# Fitting a minibinder to potassium uptake protein KtrA

How can a helical protein cover a patch of aromatic and branched side chains while also satisfying the charges around it? The site on potassium uptake protein KtrA poses this problem, with oily groups on its strands and acids and lysines nearby. All structures and outcomes here are computed predictions, untested by experiment.

The target: MAKKKKTFAIIGANNLGISIARELDKKKQLVNLFDINEDKLNLYMDEFEFVEGIIADCTIKRTLEKNGVGQFDSVIVCMGSNINSSLTVTLNLIDLGIDNFLVQTNDDKHKRMLLALGLKETQIIIPNEISGKLIATKSLFDIDVDVQSIDDEYIFVKLDLLEETNFDKTIQDNNLAANKEFTIVQIRRDGKIIIPDEYTMLKEKDLLYIFAKNTIINDLVLKICGVA

The starting binder: NEEEEEEEIEELIEIIEFLLPILIEIFPNNEDVQEIVELVIQWIQVKQKRGKKPQKAALELILGFLEKRLKKSLENN

Predicted structure:
């Protein structure tokens, strides 16, 4: 099926707002990026093909109405450290009967205020929590896994052999022989490439190149890298 | 039977070898795609040089990966 184009309103051109706009622009989605600061918008607009910058003070309810913010498929409030402006914009969206919006926060008090206004937890995005989980996972396991591949049915991963129960045993003896869920296609050892078979002996710190179904990646990480 | 499985393996290799250059043409500047394509080509060539065919399950898994990436690319293009 062809993917439908959607329309997005991003309120606030902070680092998160720009990052979201870049991803949506790559996906050829129509975006209006709102910010009160013209110079800030002008800094980024040359890189965009599908993103239009709108100079507006969205803390003013009439400004949201005039710009048709309620007609967008999705509204994203990215006013991070400006809690008062974020709350004011949120209240304006609620007053206008707009309910298809997300709000950024990294502040616990801000989150509690948004919940008190009646937002659902699913409307509140905490980028530091998401980033923290990702960074910790990459650091703990030395995994070269692209976050975008989490949603894919099939992935390609590089895993270090760190679980000592695997050392000095063949791929077959380790129960790592190719199957319908994963296959080891390459081993990098001491800067050299080994194309393995089921009788290839595994050694400590071997870097294993693996095609796998996403459903078993956690089991593979545990088996190959061990419990952190 | 064994002869039918060998024919299926050869057909899977042919399909994979057909798809790999298409993936390169679609993603000409993607280093991850280039690494994957080179790795699969090398894996197939080494297996054939040793006189051992790649396992059918491994080929099916790799084919599934390649088809999903190509389909996703064509939908987003």
């Amino acid at each position: 099926m062809a993917k439908k184009k959607k329309t997005f309103a991003i309120i606030g051109a902070n680092n998160l707002g720009i990052s979201i706009a870049r991803e949506l622009d790559k996906k050829k989605q129509l975006v209006n990026l709102f910010d009160i600061n013209e110079d800030k918008l002008n800094l980024y607009m040359d890189e965009f093909e599908f993103v239009e910058g709108i100079i507006a003070d969205c803390t003013i309810k009439r400004t949201l109405e005039k710009n048709g913010v309620g007609q967008f498929d999705s509204v994203i409030v990215c006013m991070g450290s400006n809690i008062n402006s974020s709350l004011t914009v949120t209240l304006n969206l609620i007053d206008l009967g707009i309910d298809n919006f997300l709000v950024q926060t990294n502040d616990d008090k801000h989150k509690r205020m948004l919940l008190a206004l009646g937002l659902k937890e699913t409307q509140i995005i905490i980028p530091n929590e998401i980033s923290g989980k990702l960074i910790a996972t990459k650091s703990l396991f030395d995994i070269d896994v692209d976050v975008q591949s989490i949603d894919d049915e099939y992935i390609f991963v590089k895993l270090d052999l760190l679980e000592e129960t695997n050392f000095d045993k063949t791929i077959q003896d380790n129960n790592l022989a190719a199957n319908k869920e994963f296959t080891i296609v390459q081993i990098r050892r001491d800067g050299k490439i080994i194309i393995p078979d089921e009788y290839t002996m595994l050694k400590e710190k071997d870097l294993l190149y693996i095609f796998a179904k996403n459903t078993i990646i956690n089991d593979l990480v545990l088996k190959i890298c061990g419990v952190a | 039977n064994e002869e039918e499985e060998e024919e299926e393996i050869e057909e899977l290799i042919e399909i994979i070898e057909f798809l790999l250059p298409i993936l390169i043409e679609i993603f000409p500047n993607n280093e991850d795609v280039q690494e994957i394509v080179e790795l699969v080509i090398q894996w197939i060539q080494v297996k054939q040089k040793r006189g051992k065919k790649p396992q059918k399950a491994a080929l099916e898994l790799i084919l599934g990966f390649l088809e999903k990436r190509l389909k996703k690319s064509l939908e987003n293009n």

The binder has 77 residues, so every higher residue number below belongs to the target. Initially, binder helix 2 lays I36, L39 and V40 on the strands, while helix 3 sets L61 and F65 against Y154 and F211. This design is our first running best.

## Candidate 1

If we introduce R50V, I62M, G64W and F65Y, should we expect improvement? No, expect a steep decline. No reliable pose emerges. Valine cannot reproduce R50's hydrogen bond to the I195 backbone, and tryptophan may crowd Y154, which G64 only grazes, but we cannot single out a culprit.

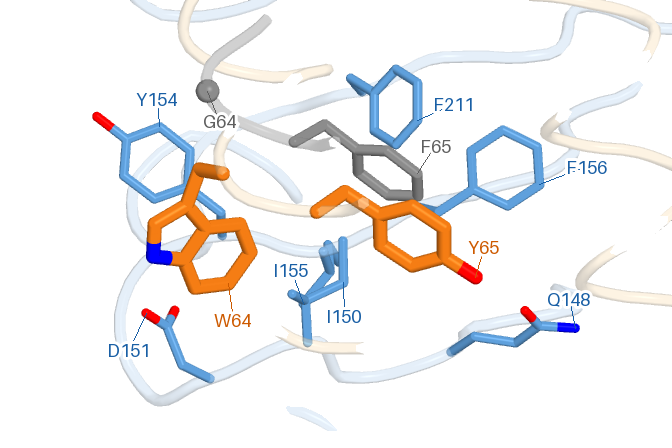
F65Y and G64W near target Y154, F156 and F211, with old side chains gray, new ones orange and target residues blue. Only one of the repeated predictions is pictured each time, with dashes for its possible hydrogen bonds; some don't hold up in repeat predictions, and the text doesn't count them.

## Candidate 2

Is the E35R, V40A, K68D and N76F variant predicted to outperform the running best? No, it falls far short, with no dependable placement. E35 and K68 originally pair with K158 and E153, so reversing their charges plausibly brings repulsion. Alanine offers F211 less surface, while N76 has no steady contact to lose.

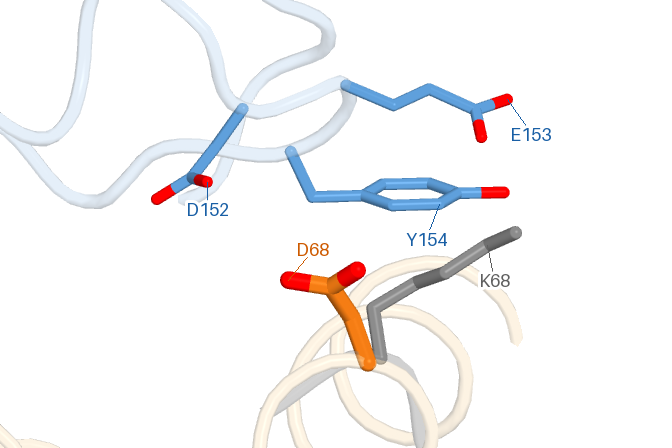
K68D, overlaid on the earlier pose, beside target D152, E153 and Y154.

## Candidate 3

Do W43Y, K47Y, A57D and F65Y weaken predicted binding? No, they strengthen it, and all four carry forward. Y43 keeps V185 and adds I195; Y47 also leans on I195 while preserving the hydrogen bond to P196's backbone. D57 and Y65 keep their predecessors' partners. Better coverage of oily I195 may outweigh the lost K52–D197 and R69–D152 salt bridges.

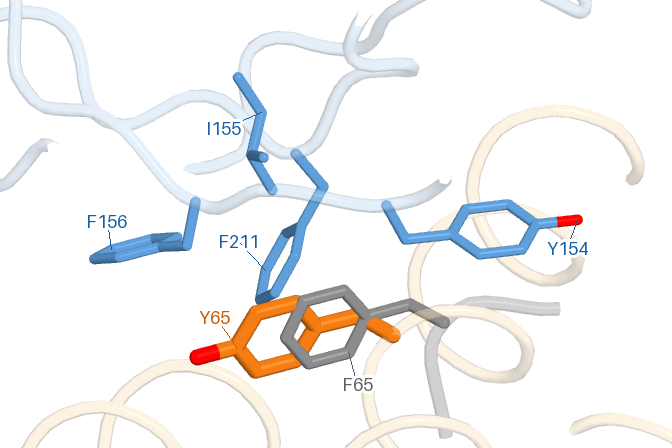
F65Y among target Y154, I155, F156 and F211.

## Candidate 4

Good or bad for predicted binding: I36W, Q42F, L61Y and K68R? Very bad, and the binder's position becomes uncertain. I36 already meets F156 and F211, Q42 meets I195, and L61 nestles between Y154 and residues 180–183. Three new aromatic side chains may overfill this interface; K68 has only glancing contacts at stake.

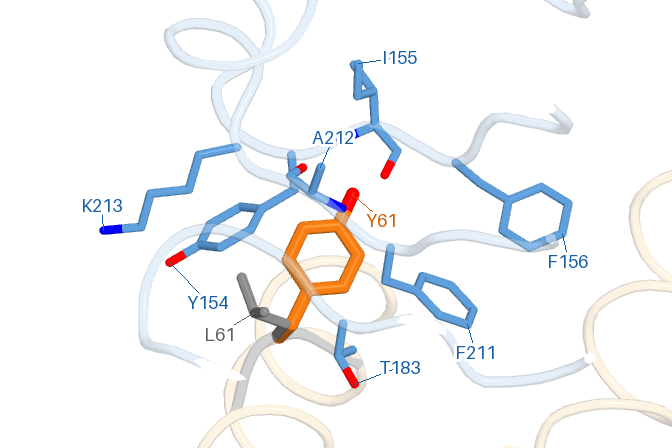
L61Y, overlaid on the earlier pose, near target Y154, T183 and F211.

## Candidate 5

Should we expect L39V, L61G and Y65W to help? No, expect a large decline. The binder shifts, V39 loses V185, and the K72–D152 salt bridge breaks. W65 keeps Y65's partners, but G61 merely brushes Y154 and F211, suggesting that removing leucine leaves a costly hollow.

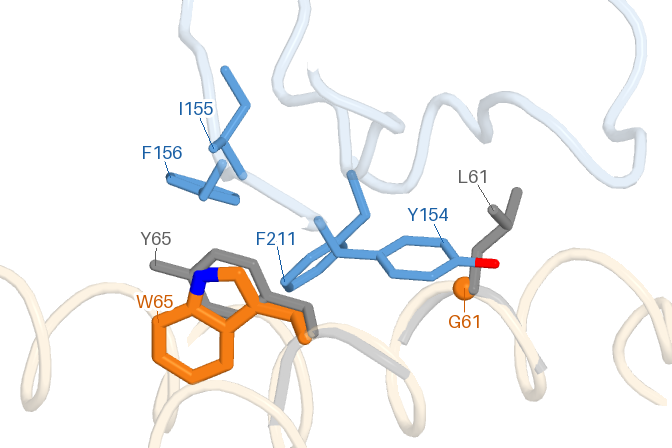
L61G and Y65W near target Y154, F156 and F211, with the old binder overlaid on the new pose.

## Candidate 6

Would E35W, L39W and K72D beat the running best in predicted binding? No, they do far worse, yielding no trustworthy pose. W35 and D72 cannot recreate the salt bridges to K158 and D152, and tryptophan may be too bulky for L39's place against F156, V185, Q186 and Y209.

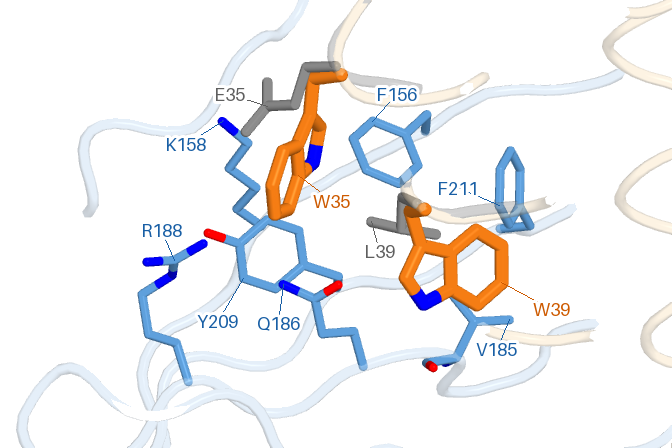
L39W and E35W, overlaid on the earlier pose, near target F156, K158 and Y209.

## Candidate 7

Is the D57G, L61V, I62M and G64D variant expected to bind less well? Yes, much less well, and its contacts cannot be read reliably. Shortening residues 57 and 61 may loosen their hold on the K180 loop. Meanwhile, methionine replaces a stiffer partner for F211, and aspartate adds charge near Y154.

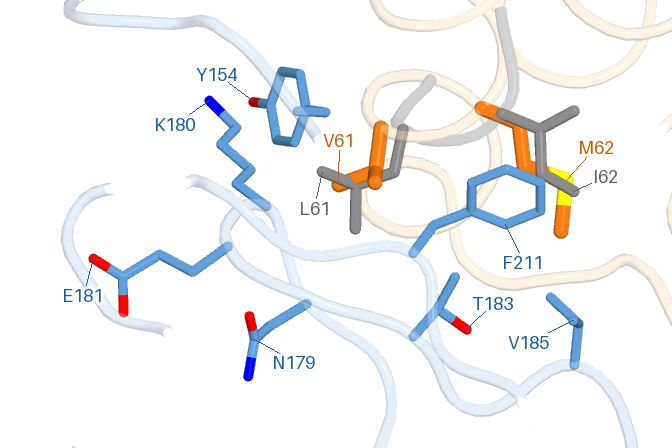
L61V and I62M near target Y154, T183 and F211.

## Candidate 8

Are D32K, L39V and V46T good or bad for modelled binding? Good, and they join the running best. K32 reaches D144, whereas D32 has no steady partner. V39 gives up V185 but retains F156, Q186 and Y209, and T46 still meets I195. Offering acidic D144 a positive charge may explain the gain, though no swap is tested alone.

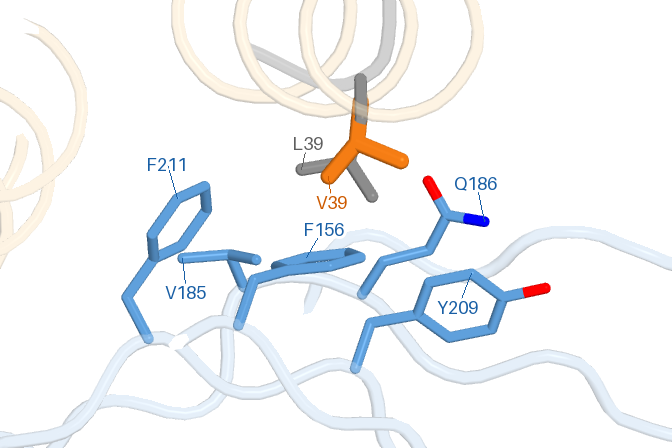
L39V among target F156, V185, Q186 and Y209.

## Candidate 9

If we introduce R50I, A58G, L61Y and K72E, should we expect a gain? No, a large loss. In a shifted pose, Y61 hydrogen-bonds to the K180 and E181 backbones but leaves F182 and T183. G58 scarcely reaches T183, and the R50–I195 and K72–D152 links vanish. The new bonds apparently cannot compensate.

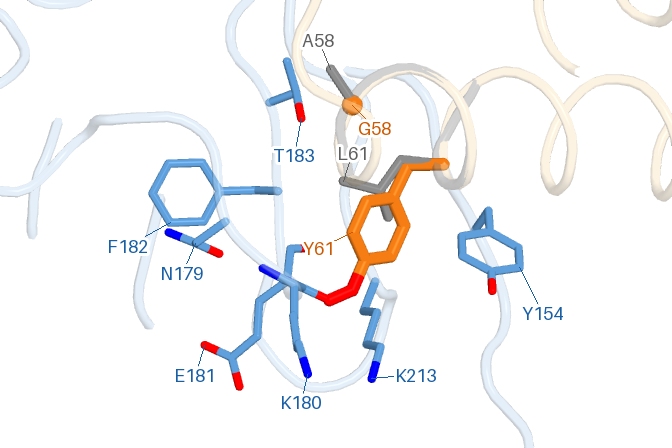
L61Y and A58G near target K180, E181 and T183, with the old binder overlaid on the new pose.

## Candidate 10

Can we say that I36E, Y43W, D57E and A58K improve predicted binding? No, this variant badly underperforms. E36 loses F211, W43 loses I195, and E57 loses N179, although K58 stays against T183. Unchanged Y47 also releases I195 and P196. Placing charge against aromatic rings may add to the cost of lost packing.

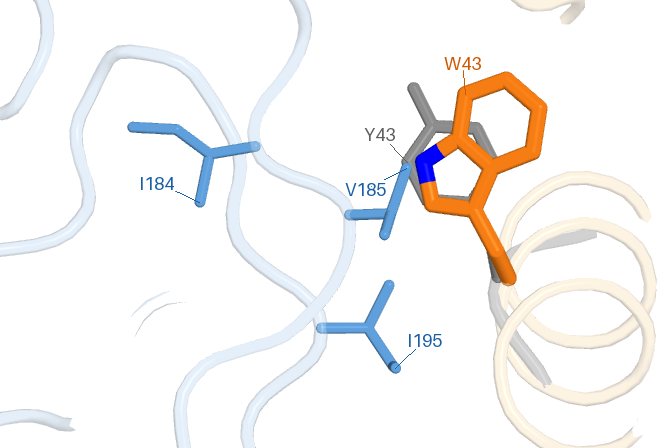
Y43W beside target I184, V185 and I195.

## Candidate 11

Do I36E, A58K and Y65K reduce predicted binding? Yes, sharply, leaving no convincing pose. In the running best, I36 and Y65 both cover F156 and F211, while A58 rests on T183. Burying charges there would mean stripping away their water, probably with little in return.

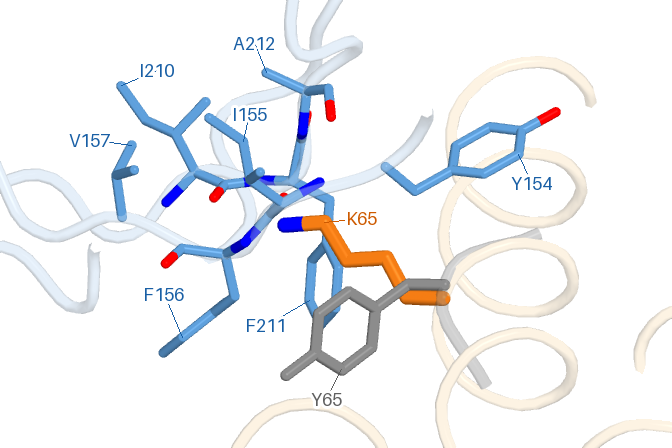
Y65K, overlaid on the earlier pose, near target Y154, F156 and F211.

## Candidate 12

Good or bad for computed binding: K32Y, A58F and Y65L? Very bad. Y32 trades D144 for I150 and F156, and F58 adds V185 and F211. But the binder moves, L65 misses I155 and F156, and L61 loses K180 and T183. Extra contacts seem to come at the expense of better-fitting ones.

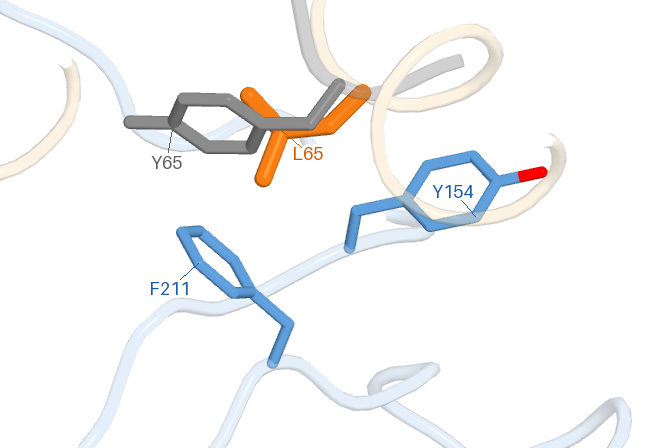
Y65L beside target Y154 and F211, with the old binder overlaid on the new pose.

## Candidate 13

With T46I, Q55F, D57H and L61E, should we expect a better binder? No, a far worse one. I46 keeps I195, F55 meets A178, and H57 hydrogen-bonds to N179's backbone. E61 forms hydrogen bonds with F182 and T183 but abandons leucine's contacts with K180 and E181. Burying its charge may cost more than those bonds repay.

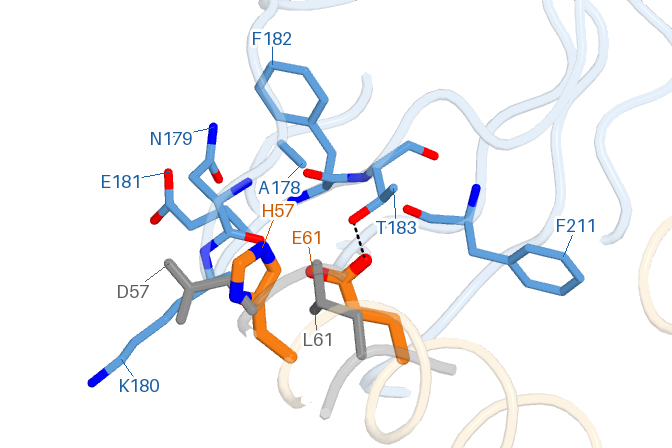
L61E and D57H near target N179, K180, F182 and T183.

## Candidate 14

Is the Y47F, A58S, L61I and Y65F variant predicted to outperform the running best? No, it is about level, and the swaps are not kept. The pose shifts, F47 loses the P196 hydrogen bond, and S58 gains one to T183. I61 and F65 retain the old partners, suggesting that similar chemistry is tolerated there.

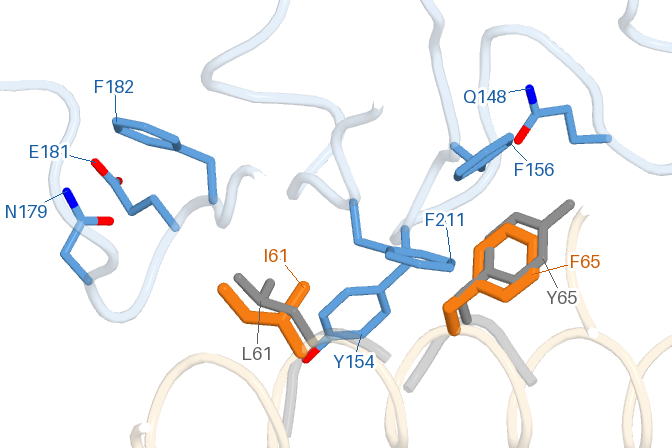
L61I and Y65F among target Y154, F156, F182 and F211.

## Candidate 15

Do V40Q, Y43W, D57V and A58G make modelled binding weaker? Yes, much weaker. Q40 and W43 keep their predecessors' partners, but the binder shifts, V57 trades K180 for A178, and G58 only skims T183. Polar glutamine may suit F211 poorly, and glycine may loosen helix 3.

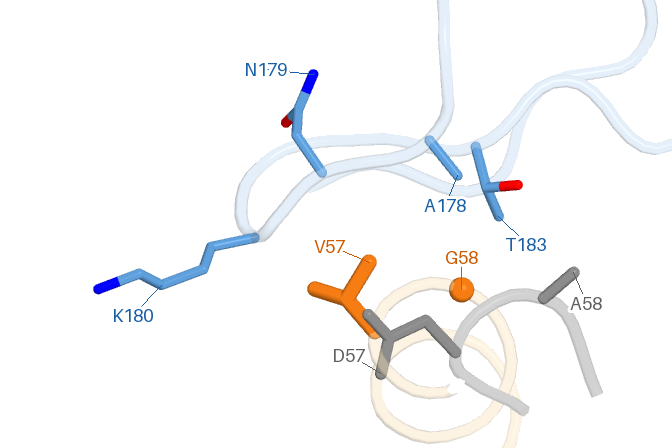
D57V and A58G near target A178, N179, K180 and T183.

## Candidate 16

Are L19D, Q55P, K68R and K72R good or bad for predicted binding? Good, and all four are kept. In the binder's loop, P55 settles against A178, which Q55 only grazes. R68 exchanges Y154 for a salt bridge to D152, while R72 keeps that same acid and adds a hydrogen bond to S149. Arginine's broad, hydrogen-bonding tip may suit this polar loop. Contacts reveal no role for D19 in helix 1.

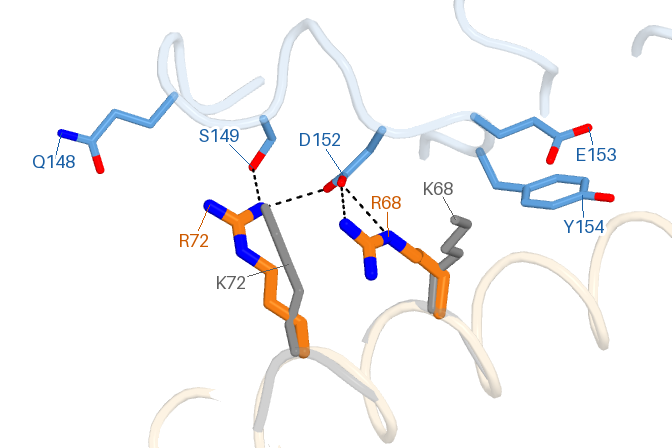
K72R and K68R near target S149, D152 and E153.

## What does this target want?

Candidate 16 is the best overall, predicted to bind far better than the start. It combines its own swaps with those of candidates 3 and 8.

Its sequence: NEEEEEEEIEELIEIIEFDLPILIEIFPNNEKVQEIVEVVIQYIQTYQKRGKKPPKDALELILGYLERRLKRSLENN

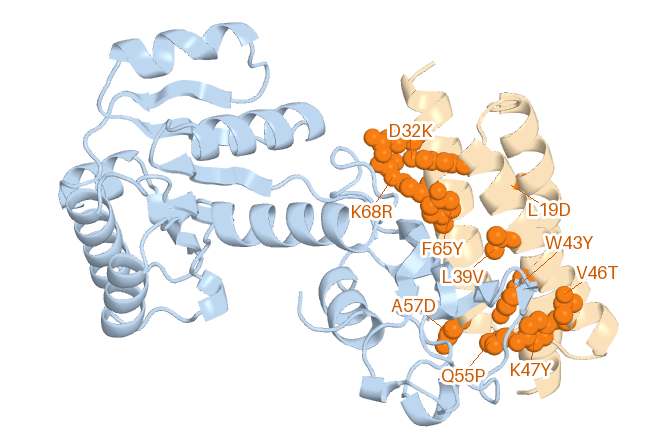
The final complex, with the target pale blue, the binder pale orange and side chains that differ from the start as orange spheres.

Because swaps always come in groups, preferences at single positions remain inferences. The predictions favor a hydrophobic center, with I36, V40 and I62 against F211, leucine or isoleucine at 61 between Y154 and residues 180–183, and tyrosine or phenylalanine at 65 across Y154, F156 and F211. They favor valine or leucine at 39, and small alanine or serine at 58 beside T183.

Around that center, they favor Y43 and Y47 covering I195, with Y47 and R50 hydrogen-bonding to the target backbone. At the rim they favor complementary charges: K32 for D144, E35 for K158, D57 for K180, and R68 and R72 for D152.

They disfavor designs carrying charge at 36, 58, 61 or 65, glycine at 58 or 61, large rings at 36, 39, 58 or 61, or acids facing D152. Added contacts alone are no assurance of better predicted binding.